# Antibody Fv changes against a Bacillota N-acetyltransferase

Target N-acetyltransferase: MKNPSVTIGGWKPHSNINTSIEVLNEYIESDERWAVELKDTGKVIGSIRVYPDNNRGKLFAKTINYVLSEDYWGNGYMTEAVKRIIEYLFEELNIDLLSAFHYPNNDQSKKVLEKCGFEYEITIEQGSTRYDGQVFDAVCYSILNSDYFQNKLL

Starting Fv, numbered sequentially along each chain: VH: QVQLVQSGAEVKKPGASVKVSCKASGYTFTNSVIHWVRQAPGQGLEWMGWIRINSGSTNYTQMFQGRVTMTRDTSISTAYMEVSRLRSDDTAVYYCARKPLYDGIGGVLDVWGKGTTVTVSS VL: QSALTQPPSASGSPGQSVTISCTGTSSNIGANDYVSWYQQHPGKAPKLMIYEVSKRPSGVPDRFSGSKSGNTASLTVSGLQAEDEADYYCSSLVRRNVFVFGGGTKLTVL

Folding the sequences together gives this model.
Amino acid sequence: MKNPSVTIGGWKPHSNINTSIEVLNEYIESDERWAVELKDTGKVIGSIRVYPDNNRGKLFAKTINYVLSEDYWGNGYMTEAVKRIIEYLFEELNIDLLSAFHYPNNDQSKKVLEKCGFEYEITIEQGSTRYDGQVFDAVCYSILNSDYFQNKLL
Amino acid sequence: QVQLVQSGAEVKKPGASVKVSCKASGYTFTNSVIHWVRQAPGQGLEWMGWIRINSGSTNYTQMFQGRVTMTRDTSISTAYMEVSRLRSDDTAVYYCARKPLYDGIGGVLDVWGKGTTVTVSS
Amino acid sequence: QSALTQPPSASGSPGQSVTISCTGTSSNIGANDYVSWYQQHPGKAPKLMIYEVSKRPSGVPDRFSGSKSGNTASLTVSGLQAEDEADYYCSSLVRRNVFVFGGGTKLTVL
């Protein structure tokens, strides 16, 4: 159940996305980024990044990445924020595919992806490189455009 | 309560076809993938393939390609599996099982039908 | 041959602990968190006992536990009871909607 005392930068389309859009405008380079803020305090508790997925041939595909401060885990905050970004990506940008991955043993990321409608795709051995140069397996998920819209008709 | 109710036992001759039904209740049928798994007498579980209920798309293991057809009727929450050109080694219990979608539970067959025994003998 | 290797049988006396192994590869066990275990009594459908390596569905007693080390997953049944006599199958989700199963282990309660 979503915690009603938390809003993610104006969760309603016209109010929540406006707050997120302002933060994004400050960070726009080649990627899209959002800050996740507690509405009551304005405290930034996490972020969301979306960037091209160049491993999908000619498809218009994007990858989503997110982080939430550990103090705020388990409250549904990131799930709601990611769902709003997914809606934007499919309904406004009309992407063909949204991908995501997490490192092994990351149950928190796994739960958020599953709750957001991502479906397990494959684990790519040594498929990701961390900022310190270490290589890890990538547990990969995706949402297909057709599946997103088919689920919405229901 | 989530249930998958399968059609009754079938006795067939070699060369015939059999169509097994799997009626779902207690959940949103279109938010699932139905998998079919068979088990020959005294043997282990053999995964056959799946049907994604919302789209109707299917995928079959190579062993069953060209002989199996999986379909569904969303108006009556029922999945079907048909095997054609039956052989005696198709004698098995055929199970339908649910893989749920979009609910935060992934990677399992959490509810199984009770199985449909198909006997192929001359 | 099954993609996941299980011993064909295992046994224990009431009250003891028994561990059933399931050995695969990095892709289907070692690096894969979608490993599950099913219990099947004679004439009955399989029942989910463990998912995501070590998690129990509601209604499964805590004497059933799962773990994994390297490319081997394990199901441990502690406090063994007569009704635990059944076949046990490990399984993993190796790609979108693609499951593999172990060959099964017949657990006998002596």
């Amino acid at each position: 159940m979503k915690n009603p005392s938390v809003t993610i930068g104006g969760w309603k389309p016209h109010s929540n996305i406006n707050t997120s859009i302002e933060v994004l405008n400050e960070y726009i380079e080649s990627d899209e980024r959002w800050a996740v803020e507690l509405k009551d305090t304005g405290k930034v508790i996490g972020s969301i990044r979306v960037y091209p997925d160049n491993n999908r041939g000619k498809l218009f595909a994007k990858t989503i990445n997110y982080v939430l401060s550990e103090d705020y885990w388990g409250n549904g905050y990131m799930t709601e924020a990611v769902k709003r970004i997914i809606e934007y990506l499919f309904e406004e940008l009309n992407i063909d595919l949204l991908s995501a991955f997490h490192y092994p043993n990351n149950d928190q990321s796994k739960k958020v992806l599953e709750k957001c409608g991502f479906e397990y795709e494959i684990t790519i051995e040594q498929g990701s490189t961390r900022y310190d140069g270490q290589v890890f397996d990538a547990v990969c998920y995706s949402i297909l455009n057709s599946d997103y819209f088919q689920n919405k008709l229901l | 309560q989530v249930q998958l109710v399968q059609s009754g036992a079938e006795v067939k001759k070699p060369g015939a076809s059999v169509k097994v039904s799997c009626k779902a209740s207690g959940y949103t049928f279109t938010n699932s993938v139905i998998h079919w798994v068979r088990q020959a007498p005294g043997q282990g579980l053999e995964w056959m393939g799946w049907i994604r209920i919302n789209s109707g798309s299917t995928n079959y293991t190579q062993m069953f390609q060209g002989r199996v057809t999986m379909t569904r009727d969303t108006s009556i929450s029922t999945a079907y599996m048909e095997v054609s050109r039956l052989r005696s080694d198709d004698t098995a219990v055929y199970y339908c099982a649910r893989k749920p979608l979009y609910d935060g539970i992934g990677g399992v067959l959490d509810v199984w039908g009770k199985g449909t025994t198909v006997t192929v003998s001359s | 041959q099954s993609a996941l290797t299980q011993p064909p049988s295992a046994s224990g006396s009431p009250g003891q602990s028994v561990t059933i192994s399931c050995t695969g590869t990095s892709s289907n066990i070692g690096a894969n968190d979608y490993v599950s275990w099913y219990q099947q009594h004679p004439g009955k459908a399989p029942k989910l006992m463990i998912y995501e390596v070590s998690k129990r569905p509601s209604g499964v007693p805590d004497r059933f536990s799962g773990s994994k080390s390297g490319n081997t997953a394990s199901l441990t049944v502690s406090g063994l009871q007569a009704e635990d006599e059944a076949d046990y199958y490990c399984s993993s989700l190796v790609r979108r909607n693609v499951f593999v199963f172990g060959g099964g282990t017949k657990l006998t309660v002596l």

All structures and binding effects described here are computational predictions rather than laboratory measurements.

## Around the target's E119–E121 strand

The first mutant combines heavy T30G and light L93F, whose original residues rest against target L154 and Y120, respectively. Its predicted affinity sinks far below that of the starting design. No reliable binding arrangement emerges. Glycine gives up packing and phenylalanine may crowd Y120, but either could be responsible.

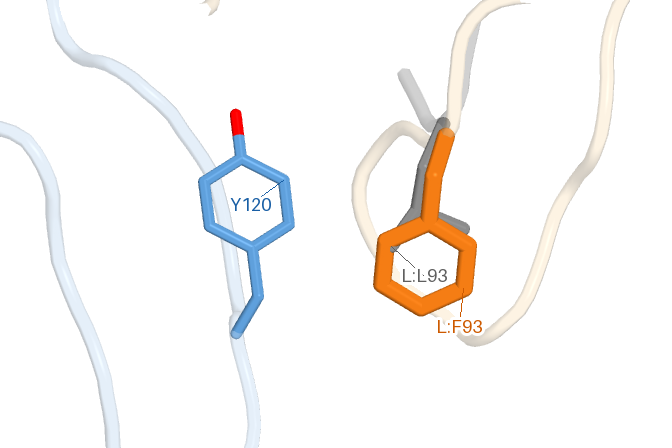
Light L93F near target Y120, overlaid on the earlier pose, with the old side chain gray, the new one orange and the target blue. In every panel, a dashed line is a polar contact in that particular model; the discussion ignores those that don't recur across predictions.

Heavy K99A and light R96T replace residues that both form salt bridges with target E119; light R96 also hydrogen-bonds to target S142 and the E121 backbone. Predicted binding deteriorates sharply. The model cannot place this mutant confidently, plausibly because acidic E119 loses both positive partners.

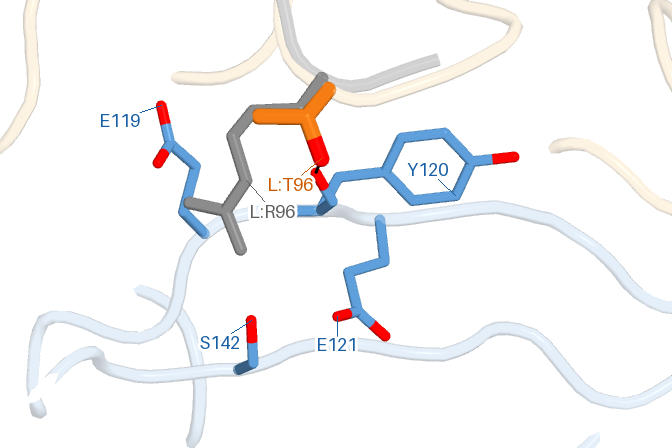
Light R96T with target E119, Y120, E121 and S142.

Light R95S and R96K alter that same R96 and its neighbor, which only grazes target Y120, E121 and I122. The affinity prediction goes up, and this mutant becomes the best design so far. Light S95 remains peripheral, while K96 keeps the E119 packing and E121 backbone bond but loses the salt bridge and the S142 bond. These contacts do not explain the gain.

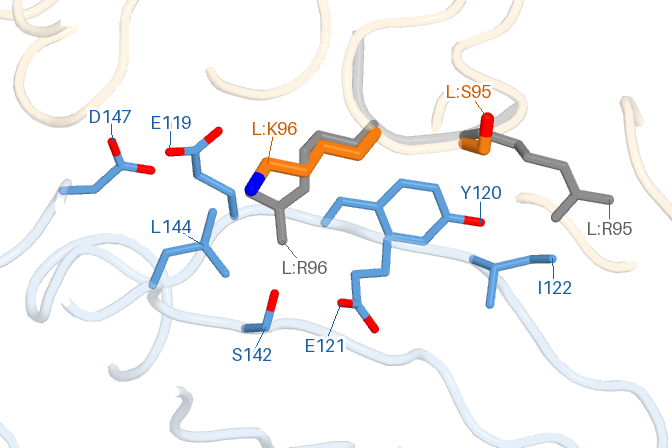
Light R96K and R95S beside the target's E119–I122 stretch.

Heavy Y102K replaces a ring lying against target G117 and N151, while light K96R restores arginine beside target E119. The mutant is predicted to bind less strongly than the best design so far. Its placement is uncertain. Since the starting design accommodates arginine here, loss of the ring is the likelier cause.

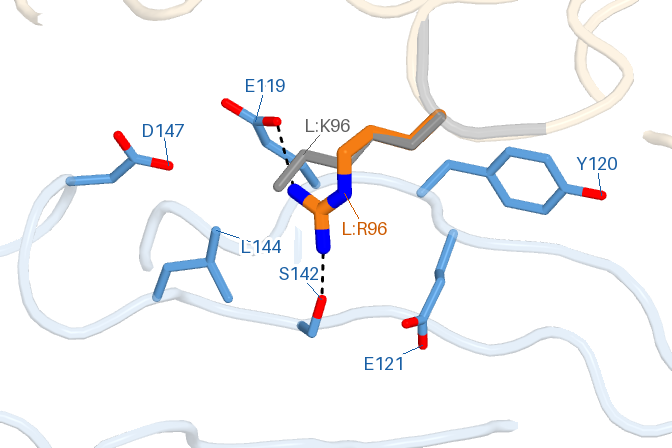
Light K96R near target E119, E121 and S142.

## Around target E114 and D147

Heavy G106S alters a residue that brushes target E114. Its partner change, light Y34L, removes a tyrosine that packs against target K110 and Y120 and hydrogen-bonds to E114 and Y141. Predicted affinity falls far below that of the best design so far. No dependable pose results. Leucine cannot make those side-chain hydrogen bonds, which may explain the loss.

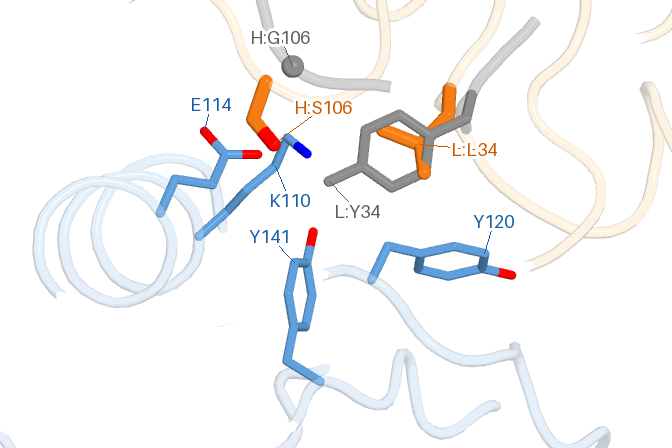
Light Y34L and heavy G106S with target K110, E114, Y120 and Y141.

Heavy S55N and I105K change residues with no lasting target contact. Predicted binding remains about the same, and neither change is kept. Heavy N55 grazes target D147 and Q150, and heavy K105 grazes target E114. Heavy G106 gains a backbone bond to E114 while heavy R52 loses packing on D147, effects that may cancel.

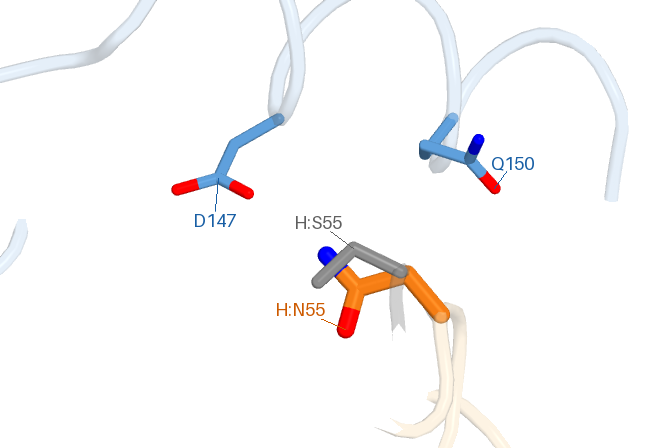
Heavy S55N near target D147 and Q150.

Heavy Y102H alters the ring against target G117 and N151, and light S26R removes a hydrogen-bond partner of target E125. The affinity prediction drops steeply. The complex is not modelled with confidence. Histidine may cover the surface less well, or arginine may be too long for the serine's place.

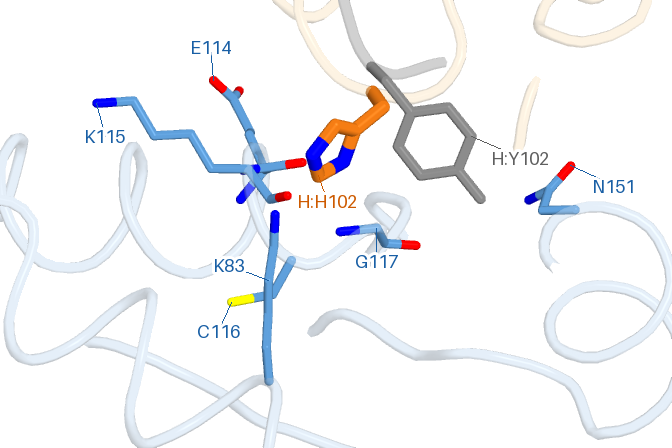
Heavy Y102H near target G117 and N151, overlaid on the earlier pose.

Heavy I105K, at a position without steady contact, is now paired with light K96R, where lysine meets target E119 and the E121 backbone. This mutant is predicted to bind more strongly and becomes the best design so far. Light R96 forms salt bridges with target E119 and E121, packs against E119 and L144, and hydrogen-bonds to S142 and the Y120 backbone. Heavy K105 only skims target E114, and light A31 gains a backbone bond to target T123. Arginine's broad, charged tip seems suited to this acidic strand, though neither change is tested alone.

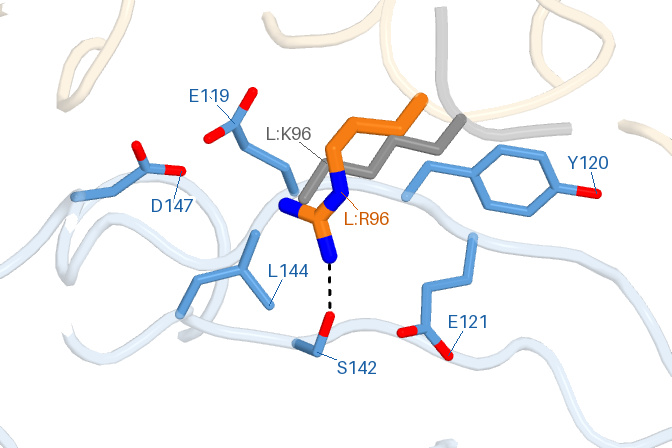
Light K96R among target E119, Y120, E121, S142 and L144.

Heavy G106R and light Y34Q both border target E114: the glycine now bonds to it through its backbone, and the tyrosine lies among target K110, E114, Y120 and Y141. Predicted affinity drops far below that of the best design so far. The pose is unresolved. Glutamine offers hydrogen bonds but no aromatic face, and arginine may be too bulky.

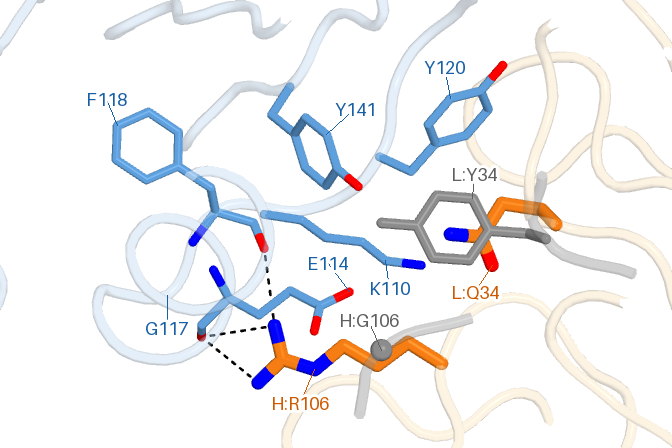
Light Y34Q and heavy G106R near target K110, E114, Y120 and Y141.

## Heavy CDR2 and the central contacts

Heavy S55M replaces a serine now touching target Q150, and light R96E reverses the charge facing target E119 and E121. Modelled binding deteriorates greatly. No trustworthy arrangement is found. Repulsion between glutamates is a likely cause, although methionine may contribute.

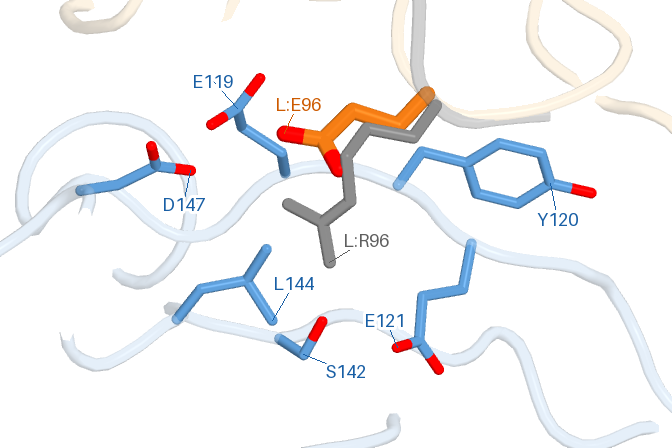
Light R96E near target E119 and E121, overlaid on the earlier pose.

Heavy L101Y and Y102W enlarge a leucine resting on target E119 and a tyrosine covering target C116, G117 and N151. The affinity prediction is far lower. The model settles on no convincing complex, perhaps because the larger neighboring side chains overfill the space.

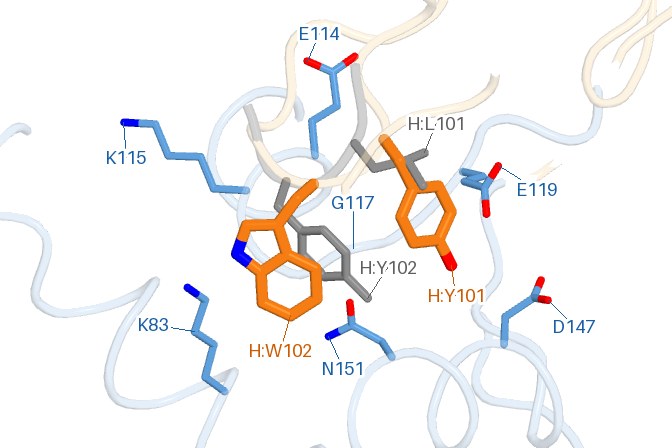
Heavy L101Y and Y102W near target G117, E119 and N151, overlaid on the earlier pose.

Light Y34R and R96Y exchange the tyrosine beside target E114 and Y141 with the arginine bridging target E119 and E121. The mutant is expected to bind much less strongly. Light R34 forms a salt bridge with E114 but sits near positive target K110. Light Y96 hydrogen-bonds to E119 without replacing the salt bridges, and heavy K99 loses its own. Poorer charge pairing plausibly outweighs the new contacts.

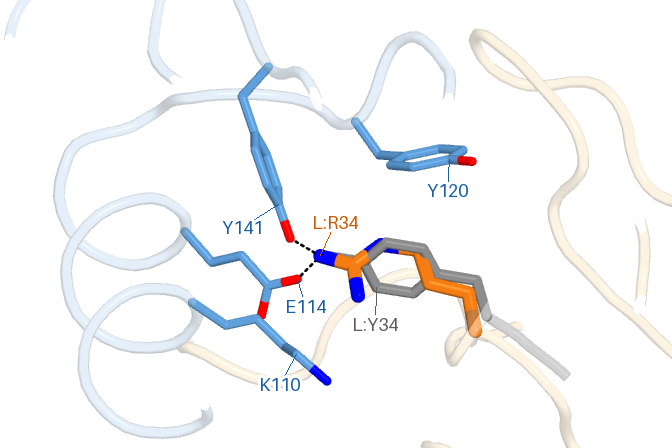
Light Y34R with target K110, E114, Y120 and Y141.

Heavy S55N and G106N replace the serine against target Q150 and the glycine whose backbone bonds to target E114. Predicted affinity rises far above that of the best design so far, and both changes are kept. Heavy N55 hydrogen-bonds to target D147 and the S146 backbone. Heavy N106 retains the backbone bond, packs against E114 and also bonds to that residue's backbone. Nearby, heavy N54 and K105 gain hydrogen bonds. Compact amides appear to suit these helical sites. Heavy S55N brought no net gain earlier, so N106 or the combination may matter.

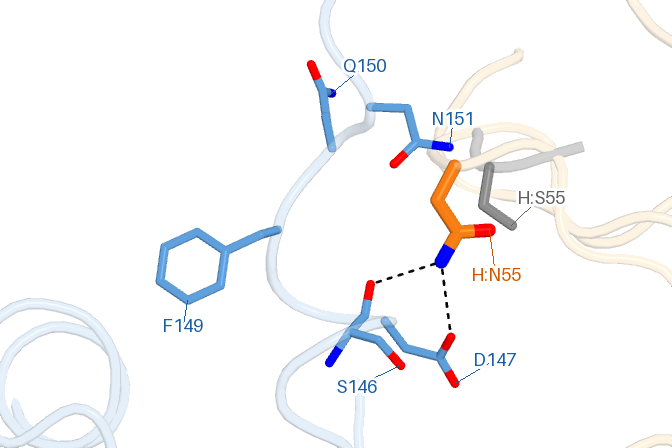
Heavy S55N near target S146, D147 and Q150.

## Along the target's D107–K115 helix

Heavy G104H alters a glycine skimming target K111, E114 and K115, and light K55R replaces the salt-bridge partner of target D107. Predicted binding deteriorates markedly. Neither new residue holds a steady contact, and heavy N54 and K105 lose their recently gained bonds. Preserving charge apparently does not preserve the bridge, and histidine may disturb the loop.

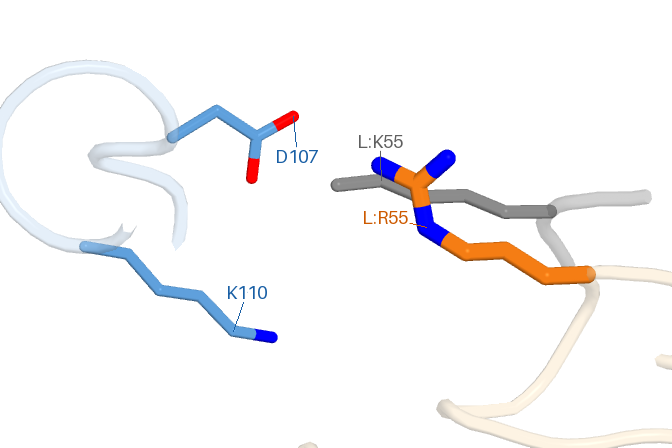
Light K55R with target D107 and K110.

Heavy T30S and G104A change a threonine grazing target Q150 and that same glycine. The affinity prediction falls steeply. Heavy S30 packs against target L154, A104 still skims target K111 and E114, and heavy K105 loses its backbone bond to E114. Both mutants at position 104 lose this bond, suggesting that the loop needs glycine, although these small shifts hardly explain so large a drop.

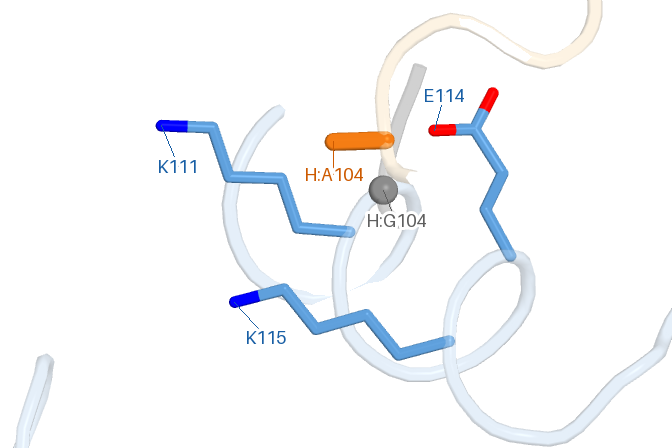
Heavy G104A beside target K111, E114 and K115.

## The interface as a whole

The best design overall carries heavy S55N, I105K and G106N with light R95S. Its interface is confidently modelled, and its predicted binding is far better than at the start.

Final sequence: VH: QVQLVQSGAEVKKPGASVKVSCKASGYTFTNSVIHWVRQAPGQGLEWMGWIRINNGSTNYTQMFQGRVTMTRDTSISTAYMEVSRLRSDDTAVYYCARKPLYDGKNGVLDVWGKGTTVTVSS VL: QSALTQPPSASGSPGQSVTISCTGTSSNIGANDYVSWYQQHPGKAPKLMIYEVSKRPSGVPDRFSGSKSGNTASLTVSGLQAEDEADYYCSSLVSRNVFVFGGGTKLTVL

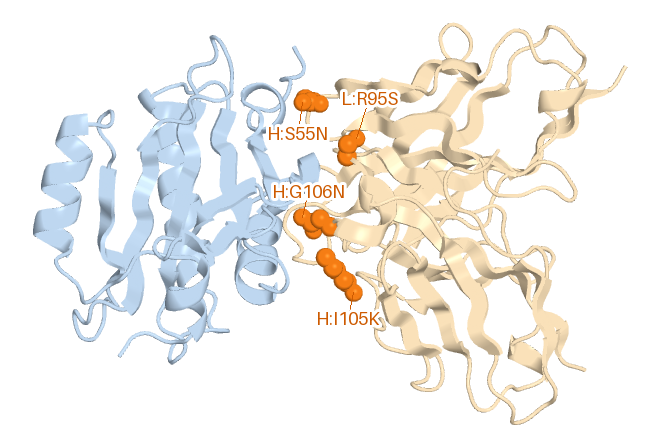
The final complex, with the target pale blue, the binder pale orange and side chains differing from the start as orange spheres.

The predictions favor positive side chains around target E119, E121 and D147, supplied by heavy R52, heavy K99 and light R96, with light K55 facing target D107. They favor tyrosine at light 34 for both packing and hydrogen bonding, tyrosine at heavy 102 over target C116 and G117, and leucines at heavy 101 and light 93. Asparagines at heavy 55 and 106 suit the polar groups around target D147 and E114.

The predictions disfavor replacing either tyrosine, placing neutral or acidic residues at light 96, and adding a side chain at heavy 104. Because every mutant carries paired changes, these preferences for individual positions remain inferences.